# Reshaping a minibinder against an ACT domain-containing protein

A proline at the end of a strand marks this binding site, lying between a tyrosine and a loop rich in nonpolar residues. It belongs to the target, an ACT domain-containing protein from Verrucomicrobiota, for which a 63-residue minibinder was edited step by step. Every structure described here, and every gain, loss or tie, was computed rather than measured.

Target sequence: MSSSLDVPPFSAETTHAKSPVRQLSVFLHNRVGALLSLVKLLNEHQIEVLGLSVQDSVDLTLVRVIVTDPARAEEVFTAAGHSCASKPIVVVELKQGVHDLGHALSGLLAAEINIHHSYPLMVRPNSGKPLLALHVDDPEVGSESLSKCGFKVLSQDELAR

Starting binder: QDEYYLVIPLIEEEDGEYTLYIFINGEKVDELTLEFDEDGYVLVKIVDKDGKVLQTHLFIKLN

Predicted starting complex, target first:
Amino acid sequence: MSSSLDVPPFSAETTHAKSPVRQLSVFLHNRVGALLSLVKLLNEHQIEVLGLSVQDSVDLTLVRVIVTDPARAEEVFTAAGHSCASKPIVVVELKQGVHDLGHALSGLLAAEINIHHSYPLMVRPNSGKPLLALHVDDPEVGSESLSKCGFKVLSQDELAR
Amino acid sequence: QDEYYLVIPLIEEEDGEYTLYIFINGEKVDELTLEFDEDGYVLVKIVDKDGKVLQTHLFIKLN
């Protein structure tokens, strides 16, 4: 599919493509107390938690988190002895709220993109529009497909304010 | 497996009130008002009809 715009190798004003939203994954042995400690650790370093989803297994708790400053969060987690990983994730804004969900899902289905996991980001007061994190097969194709359907896919900078 | 659940939670805010909508396989199955604790946290577990936890989320009120 060649309908995506191929940006030429860096013009002066486009030398820095917008970075996708990064999800951090942290493994914890404890559950609720460890979650709150993790959040407070980030807040102490002026890093806000915008979304947090938990997947439990028998021995481990996987915490998926989206924050305002993922690079610093990774440094903070590592310094605190937590093993963490970072990967890109699709974050889409649903301008018409829940009404838009069906259209967004149809767009991903038409692109043969599977959704493995989904969780919301908290909205700030007066913004009003839902932000949905989508862990999908191919985040680049997923982002392009949603954009072609008229949805705004956020960059990491846009989450930071 | 017909037991796949595509669980999509969505949060909307209006006048300082946050509503969580839960969609399973494209259909809205629940909605609830989030009741944050004193520190601005609420833990939500989304369960199926048999009590199996599908998702767990910690929502944190932003300033």

In the starting model, the binder's first strand lay against that proline, Pro120, and a nonpolar target patch including Val98, Leu101 and Leu132. Its fifth strand paired backbone to backbone with target Leu52 and Val54. Each mutant was made from the best design so far and compared with it.

## 1. p.His57Leu

Binder His57, on the fifth strand, hydrogen-bonded to target Ser53 and rested against Tyr119. In the prediction, p.His57Leu seemed to enhance affinity, and the edit was carried forward.

Leucine settled against target Ser53 and Pro120, while binder Gln55 gained hydrogen bonds to target Ser53 and His117. A nonpolar side chain probably suited the proline ring, with glutamine taking over as the serine's polar partner.

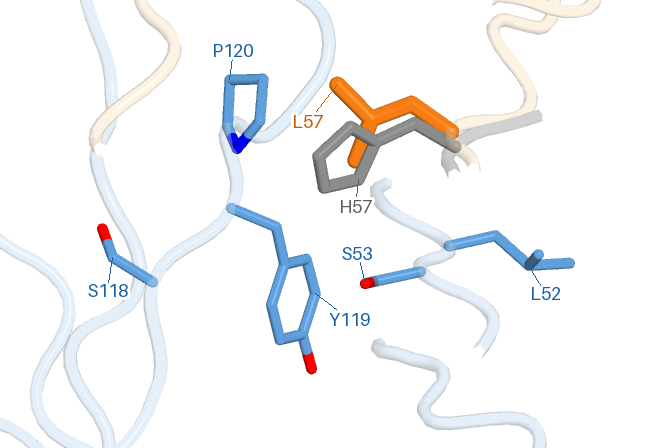
The p.His57Leu edit, with the old side chain in gray, the new one in orange and target residues, including Ser53, Tyr119 and Pro120, in blue. Throughout, dashed lines are the polar contacts of just the one model drawn; some don't hold up in repeat predictions, and the text doesn't count them.

## 2. p.Pro9Thr

Binder Pro9, on the first strand, nestled against target Tyr119 and Pro120. The predicted effect of p.Pro9Thr on binding, judged against the best design so far, was a large reduction.

The mutant could not be placed reliably on the target, so its contacts were unknown. Proline's ring may have supplied a close fit and a backbone restraint that threonine lacked.

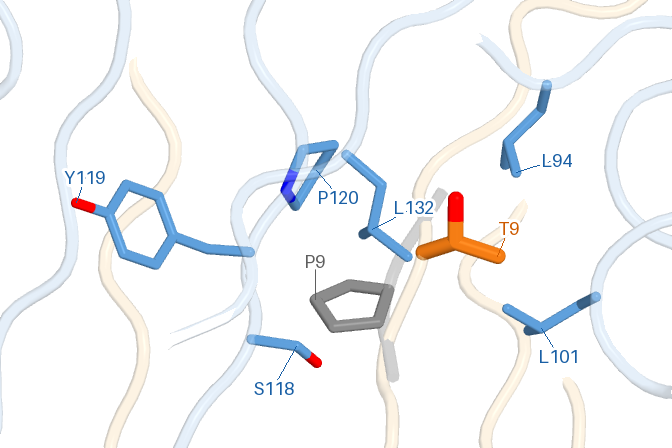
The p.Pro9Thr edit near target Ser118, Tyr119 and Pro120.

## 3. p.Leu58Ile

Binder Leu58, on the fifth strand, touched target Leu35, Leu36 and Leu52 and shared a backbone hydrogen bond with Leu52. The short version for p.Leu58Ile: much worse predicted binding.

Isoleucine kept all of these except the contact with target Leu36, a small difference that did not explain so large a drop. Its branch lies closer to the backbone than leucine's and may have fitted poorly.

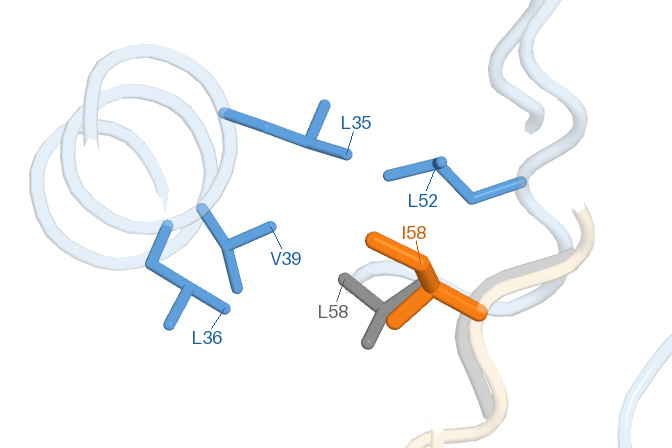
The p.Leu58Ile edit among target Leu35, Leu36, Val39 and Leu52.

## 4. p.Glu12Asp

Binder Glu12, on the first strand, hydrogen-bonded to the backbone of target Val98 and lay against Val98 and Pro130. The model's output for p.Glu12Asp was severely impaired binding to the target.

Aspartate retained only the Pro130 contact. Binder Leu10 also parted from target Leu101, and binder Leu62 from target Leu50. The charge was unchanged, so the likely problem was a side chain one carbon too short to make the hydrogen bond.

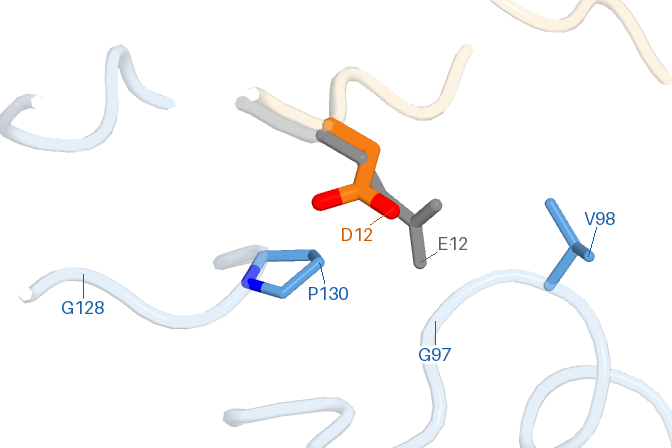
The p.Glu12Asp edit beside target Val98 and Pro130.

## 5. p.Glu12Leu

The same binder glutamate, with its hydrogen bond to target Val98, was replaced by leucine. According to the prediction, p.Glu12Leu made the binder far worse at holding the target.

No dependable arrangement of the complex emerged. Leucine's side chain cannot form hydrogen bonds, so this result and the aspartate result together suggested a need for both reach and a polar tip.

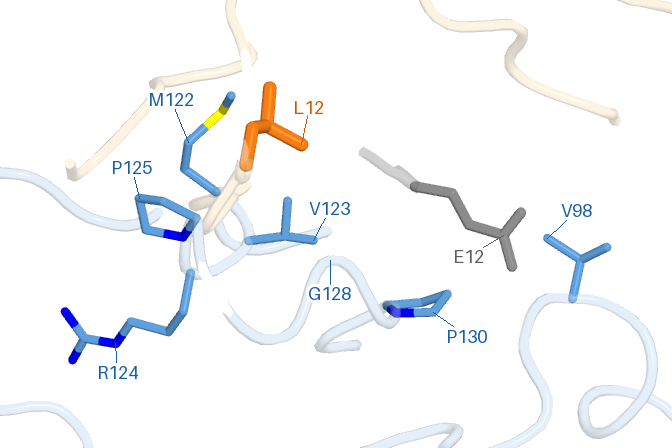
The p.Glu12Leu edit laid onto the earlier design's pose, near target Val98, Gly128 and Pro130.

## 6. p.Leu10Trp

Binder Leu10, on the first strand, sat among target Leu94, Val98, Leu101, Pro130 and Leu132. The p.Leu10Trp edit seemed to diminish computed affinity.

Tryptophan reached target Gly97 but gave up Val98 and Leu101. Binder Glu12 and Tyr21 also lost their packing against target Val98. The bulky ring probably displaced its neighbours in a hollow that leucine already filled.

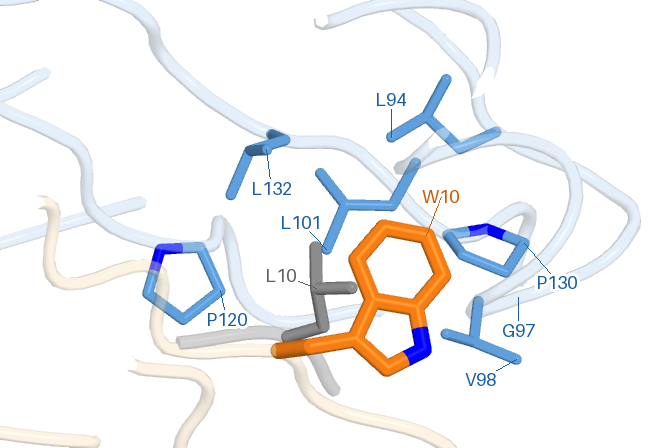
The p.Leu10Trp edit among target Leu94, Gly97, Val98, Leu101, Pro130 and Leu132.

## 7. p.Tyr41Arg

Binder Tyr41, on the fourth strand, leaned on Leu36 in a target helix. The modelled effect of p.Tyr41Arg on binding was roughly neutral, and the edit was not kept.

Arginine only grazed that leucine. Packing also lapsed between binder Glu12 and target Val98, and between binder Thr56 and target Val54. These contacts apparently mattered little here, a reminder that a lost contact need not carry a cost.

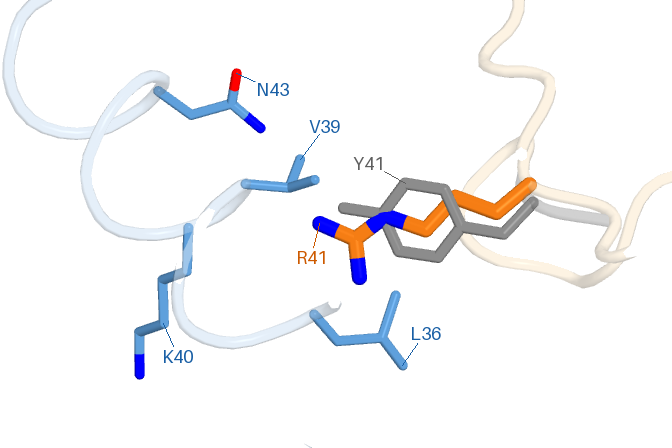
The p.Tyr41Arg edit facing target Leu36, Val39, Lys40 and Asn43.

## 8. p.Val7Ser

Binder Val7, on the first strand, merely brushed target Ser118. In short, p.Val7Ser was expected to bind much worse.

Serine made the same faint contact, while binder Ile8 gained target Ser118 and binder Glu12 lost packing against target Val98. These shifts did not account for the result. Valine favors strands and may have supported the binder's own fold.

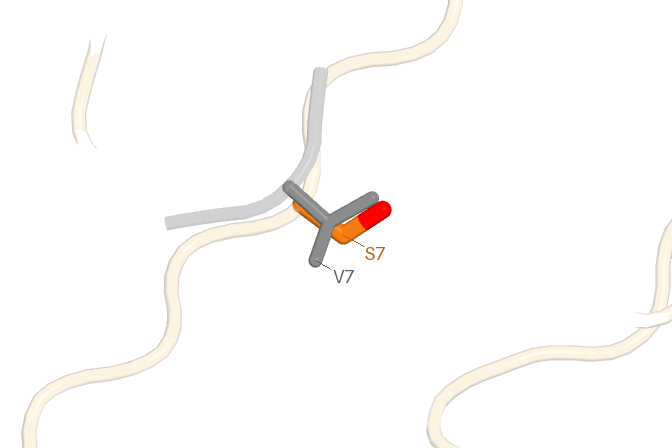
The p.Val7Ser edit, with no target residue close enough to be drawn.

## 9. p.Leu58Pro

Proline replaced binder Leu58, the backbone partner of target Leu52 and a neighbour of target Leu35 and Leu36. For p.Leu58Pro, the model returned greatly impaired binding.

Proline touched target Leu35, Leu52 and Val54, but the backbone hydrogen bond vanished. Proline has no amide hydrogen to donate, which probably disrupted the pairing of the strands.

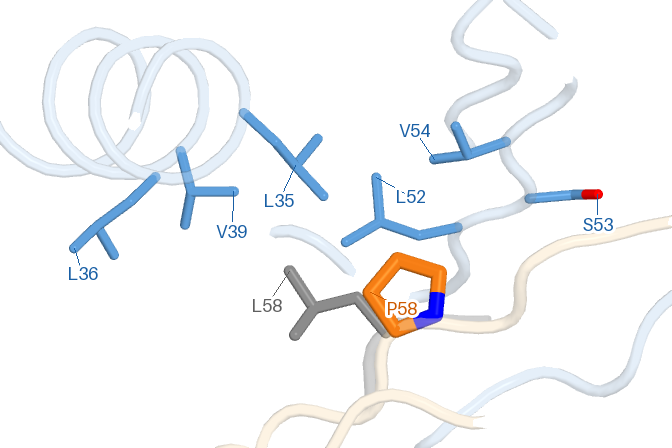
The p.Leu58Pro edit beside target Leu35, Leu52 and Val54.

## 10. p.Phe36Ser

Binder Phe36 reached from a loop to target Met122. According to the prediction, p.Phe36Ser left the binder much less able to hold the target.

Serine found no lasting partner on the target, and binder Thr56 and Leu62 lost packing against target Val54 and Leu50, respectively. Aromatic rings pack well against methionine, and a small polar group probably could not replace that surface.

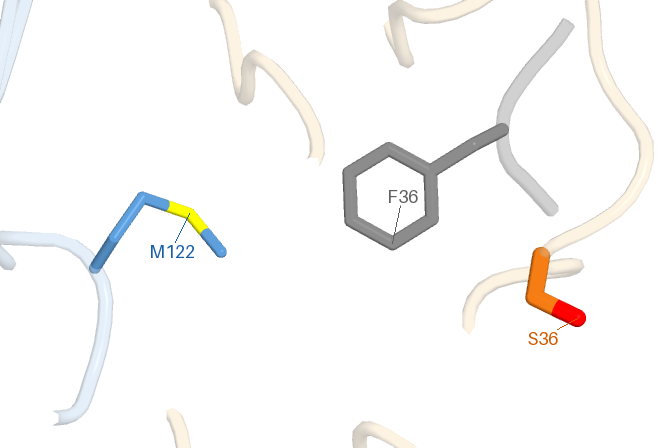
The p.Phe36Ser edit next to target Met122.

## 11. p.Gln55Asn

Binder Gln55, on the fifth strand, hydrogen-bonded to target Ser53, His117 and the backbone of Ser118, and also rested against His117. The p.Gln55Asn edit appeared to lower predicted affinity.

Asparagine kept only the bond to Ser118. It carries the same amide on a shorter stem, which likely could not span the whole polar cluster.

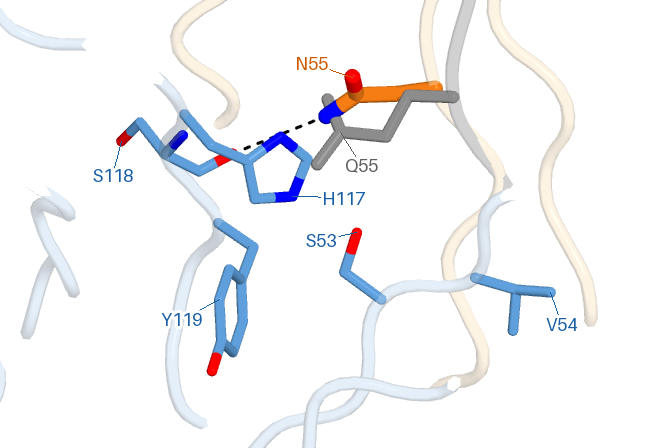
The p.Gln55Asn edit near target Ser53, His117 and Ser118.

## 12. p.Phe23Leu

Binder Phe23, on the second strand, covered target Val98 and Leu101. Against the best design so far, the computed effect of p.Phe23Leu on binding was a reduction.

Leucine touched the same residues, but binder Leu10 lost target Leu101 and binder Glu12 lost packing against target Val98. The larger ring may have filled the patch more fully and braced nearby side chains.

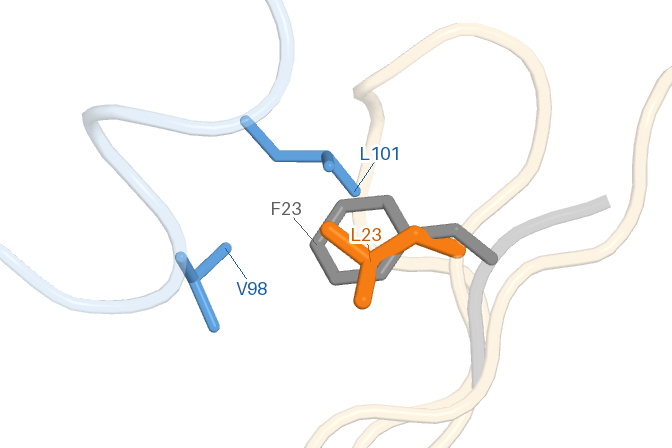
The p.Phe23Leu edit beside target Val98 and Leu101.

## 13. p.Leu58Trp

Tryptophan took the place of binder Leu58 among target Leu35, Leu36 and Leu52. The short version for p.Leu58Trp: far weaker expected binding.

The model gave no trustworthy placement from which to read contacts. The double ring was probably too large for the space between the target's helix and strand.

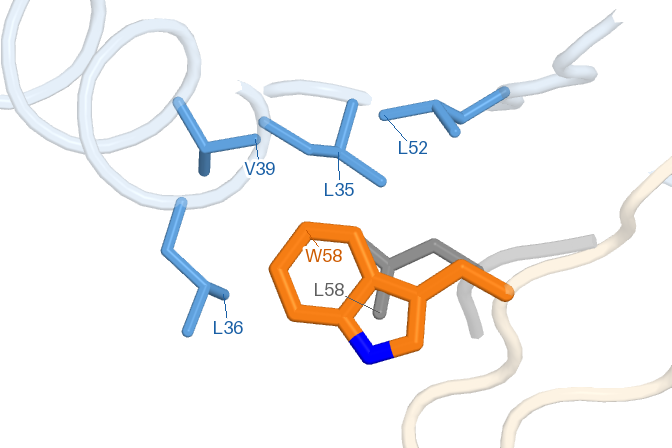
The p.Leu58Trp edit with target Leu35, Leu36, Val39 and Leu52.

## 14. p.Leu58Met

Binder Leu58, in the same cluster of target leucines, became methionine. Model output for p.Leu58Met showed essentially unaltered binding, and leucine was retained.

Methionine kept target Leu35, Leu52 and the backbone hydrogen bond. Like isoleucine, it lost target Leu36, so that contact was unlikely to be decisive. A flexible chain of about leucine's size, unbranched near the backbone, apparently fitted.

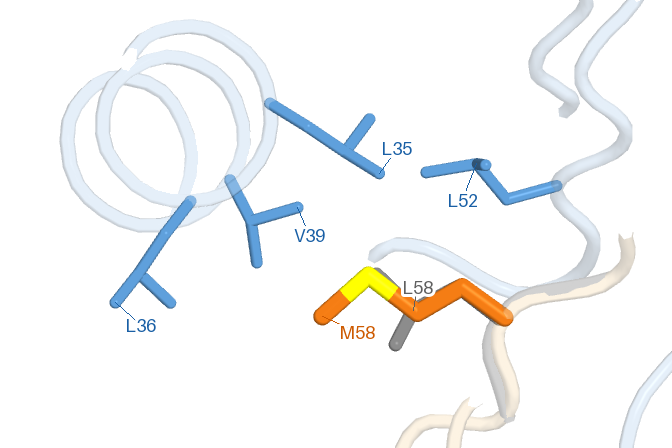
The p.Leu58Met edit among target Leu35, Leu36, Val39 and Leu52.

## 15. p.Leu58Val

Binder Leu58, which bridged target Leu52 and the helix bearing Leu35 and Leu36, was shortened to valine. By the prediction, p.Leu58Val made the binder far worse at holding the target.

Valine still touched target Leu35 and Leu52, but the backbone hydrogen bond was lost, and binder Leu57 left target Ser53. As with isoleucine, branching next to the backbone may have been the obstacle, here combined with shorter reach.

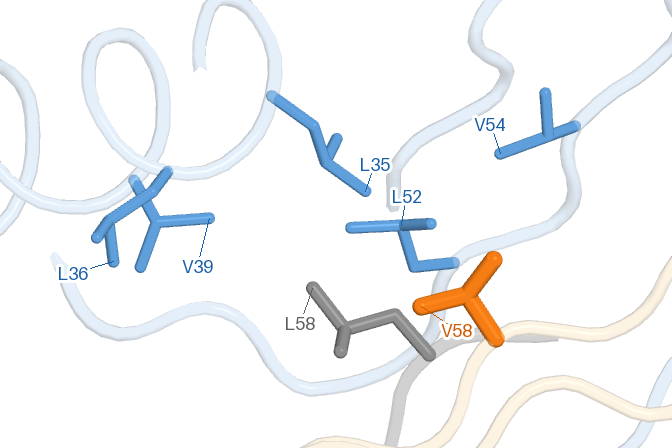
The p.Leu58Val edit near target Leu35, Leu36, Leu52 and Val54.

## 16. p.Leu10Ser

Binder Leu10, lodged in the hollow around target Leu94, Leu101 and Leu132, became serine. The p.Leu10Ser edit seemed to diminish modelled affinity sharply.

Serine made only glancing contact with target Leu94, Val98, Pro120 and Pro130, probably leaving a hydroxyl in an underfilled, oily space. Alongside the tryptophan result, this pointed to a preference for a medium-sized nonpolar residue.

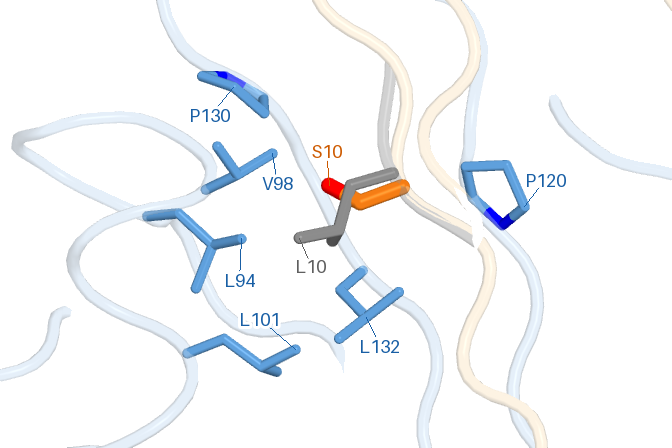
The p.Leu10Ser edit among target Leu94, Val98, Leu101, Pro130 and Leu132.

## 17. p.Pro9His

Histidine replaced binder Pro9 against target Tyr119 and Pro120. The predicted effect of p.Pro9His on binding was a steep reduction.

As with threonine, the binder's position was too uncertain to assign contacts. The shared result from such differently shaped side chains suggested that proline's own geometry mattered.

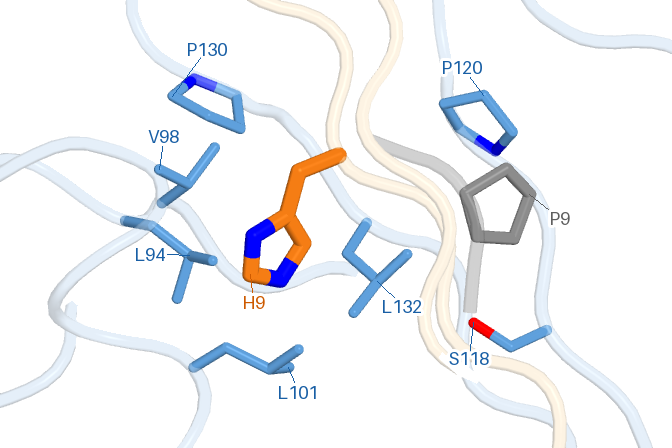
The p.Pro9His edit laid onto the earlier design's pose, near target Leu101, Ser118 and Pro120.

## 18. p.Leu62Tyr

Binder Leu62, in the loop after the fifth strand, touched target Leu50 and Met122. The short version for p.Leu62Tyr: better predicted binding. The edit was kept.

Tyrosine lay instead against target Asn43 and Glu48, hydrogen-bonding to Asn43 and the backbone of Val49. Binder Tyr41 also gained a hydrogen bond to target Asn43, while binder Thr56 lost packing against target Val54. A ring tipped with a hydroxyl probably suited this more polar edge of the site.

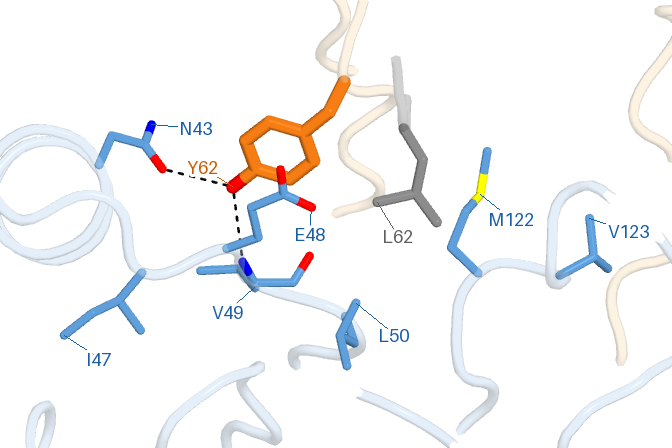
The p.Leu62Tyr edit with target Asn43, Glu48, Val49, Leu50 and Met122.

## The best design and what the target wants

The best design overall was p.His57Leu/p.Leu62Tyr. It was predicted to bind far better than the starting binder, and its interface was modelled with confidence.

Final binder: QDEYYLVIPLIEEEDGEYTLYIFINGEKVDELTLEFDEDGYVLVKIVDKDGKVLQTLLFIKYN

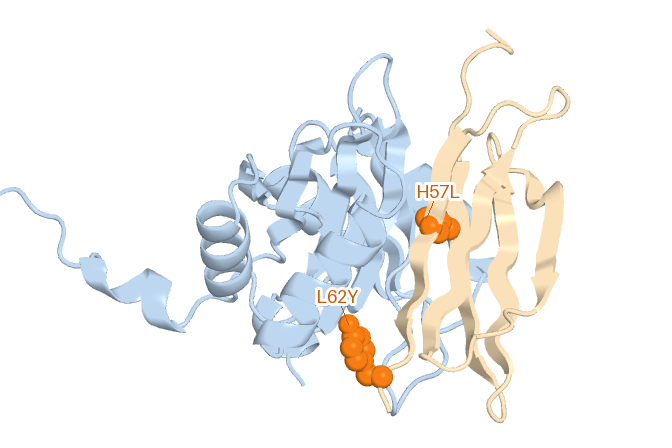
The whole final complex, with the target in pale blue, the binder in pale orange and the side chains changed by p.His57Leu/p.Leu62Tyr as orange spheres.

The predictions favored an interface carried by the binder's first and fifth strands. On the first, they preferred proline at position 9, a medium-sized nonpolar residue such as leucine at 10, and glutamate at 12 to reach the backbone of target Val98. On the fifth, they preferred glutamine at 55 for the polar cluster, leucine over histidine at 57 beside target Pro120, and leucine or methionine at 58 with its backbone pairing intact. Around these strands, they favored phenylalanine at binder positions 23 and 36, and tyrosine at 62 to engage target Asn43.

They disfavored shortening the binder's hydrogen-bonding side chains at 12 and 55, making 12 nonpolar, and replacing Pro9. They also weighed against overfilling or underfilling position 10, and against proline, tryptophan or a branch next to the backbone at 58. Serine fared poorly in place of binder Phe36 and even Val7, so the predictions favored caution with a nonpolar strand residue even when it scarcely met the target.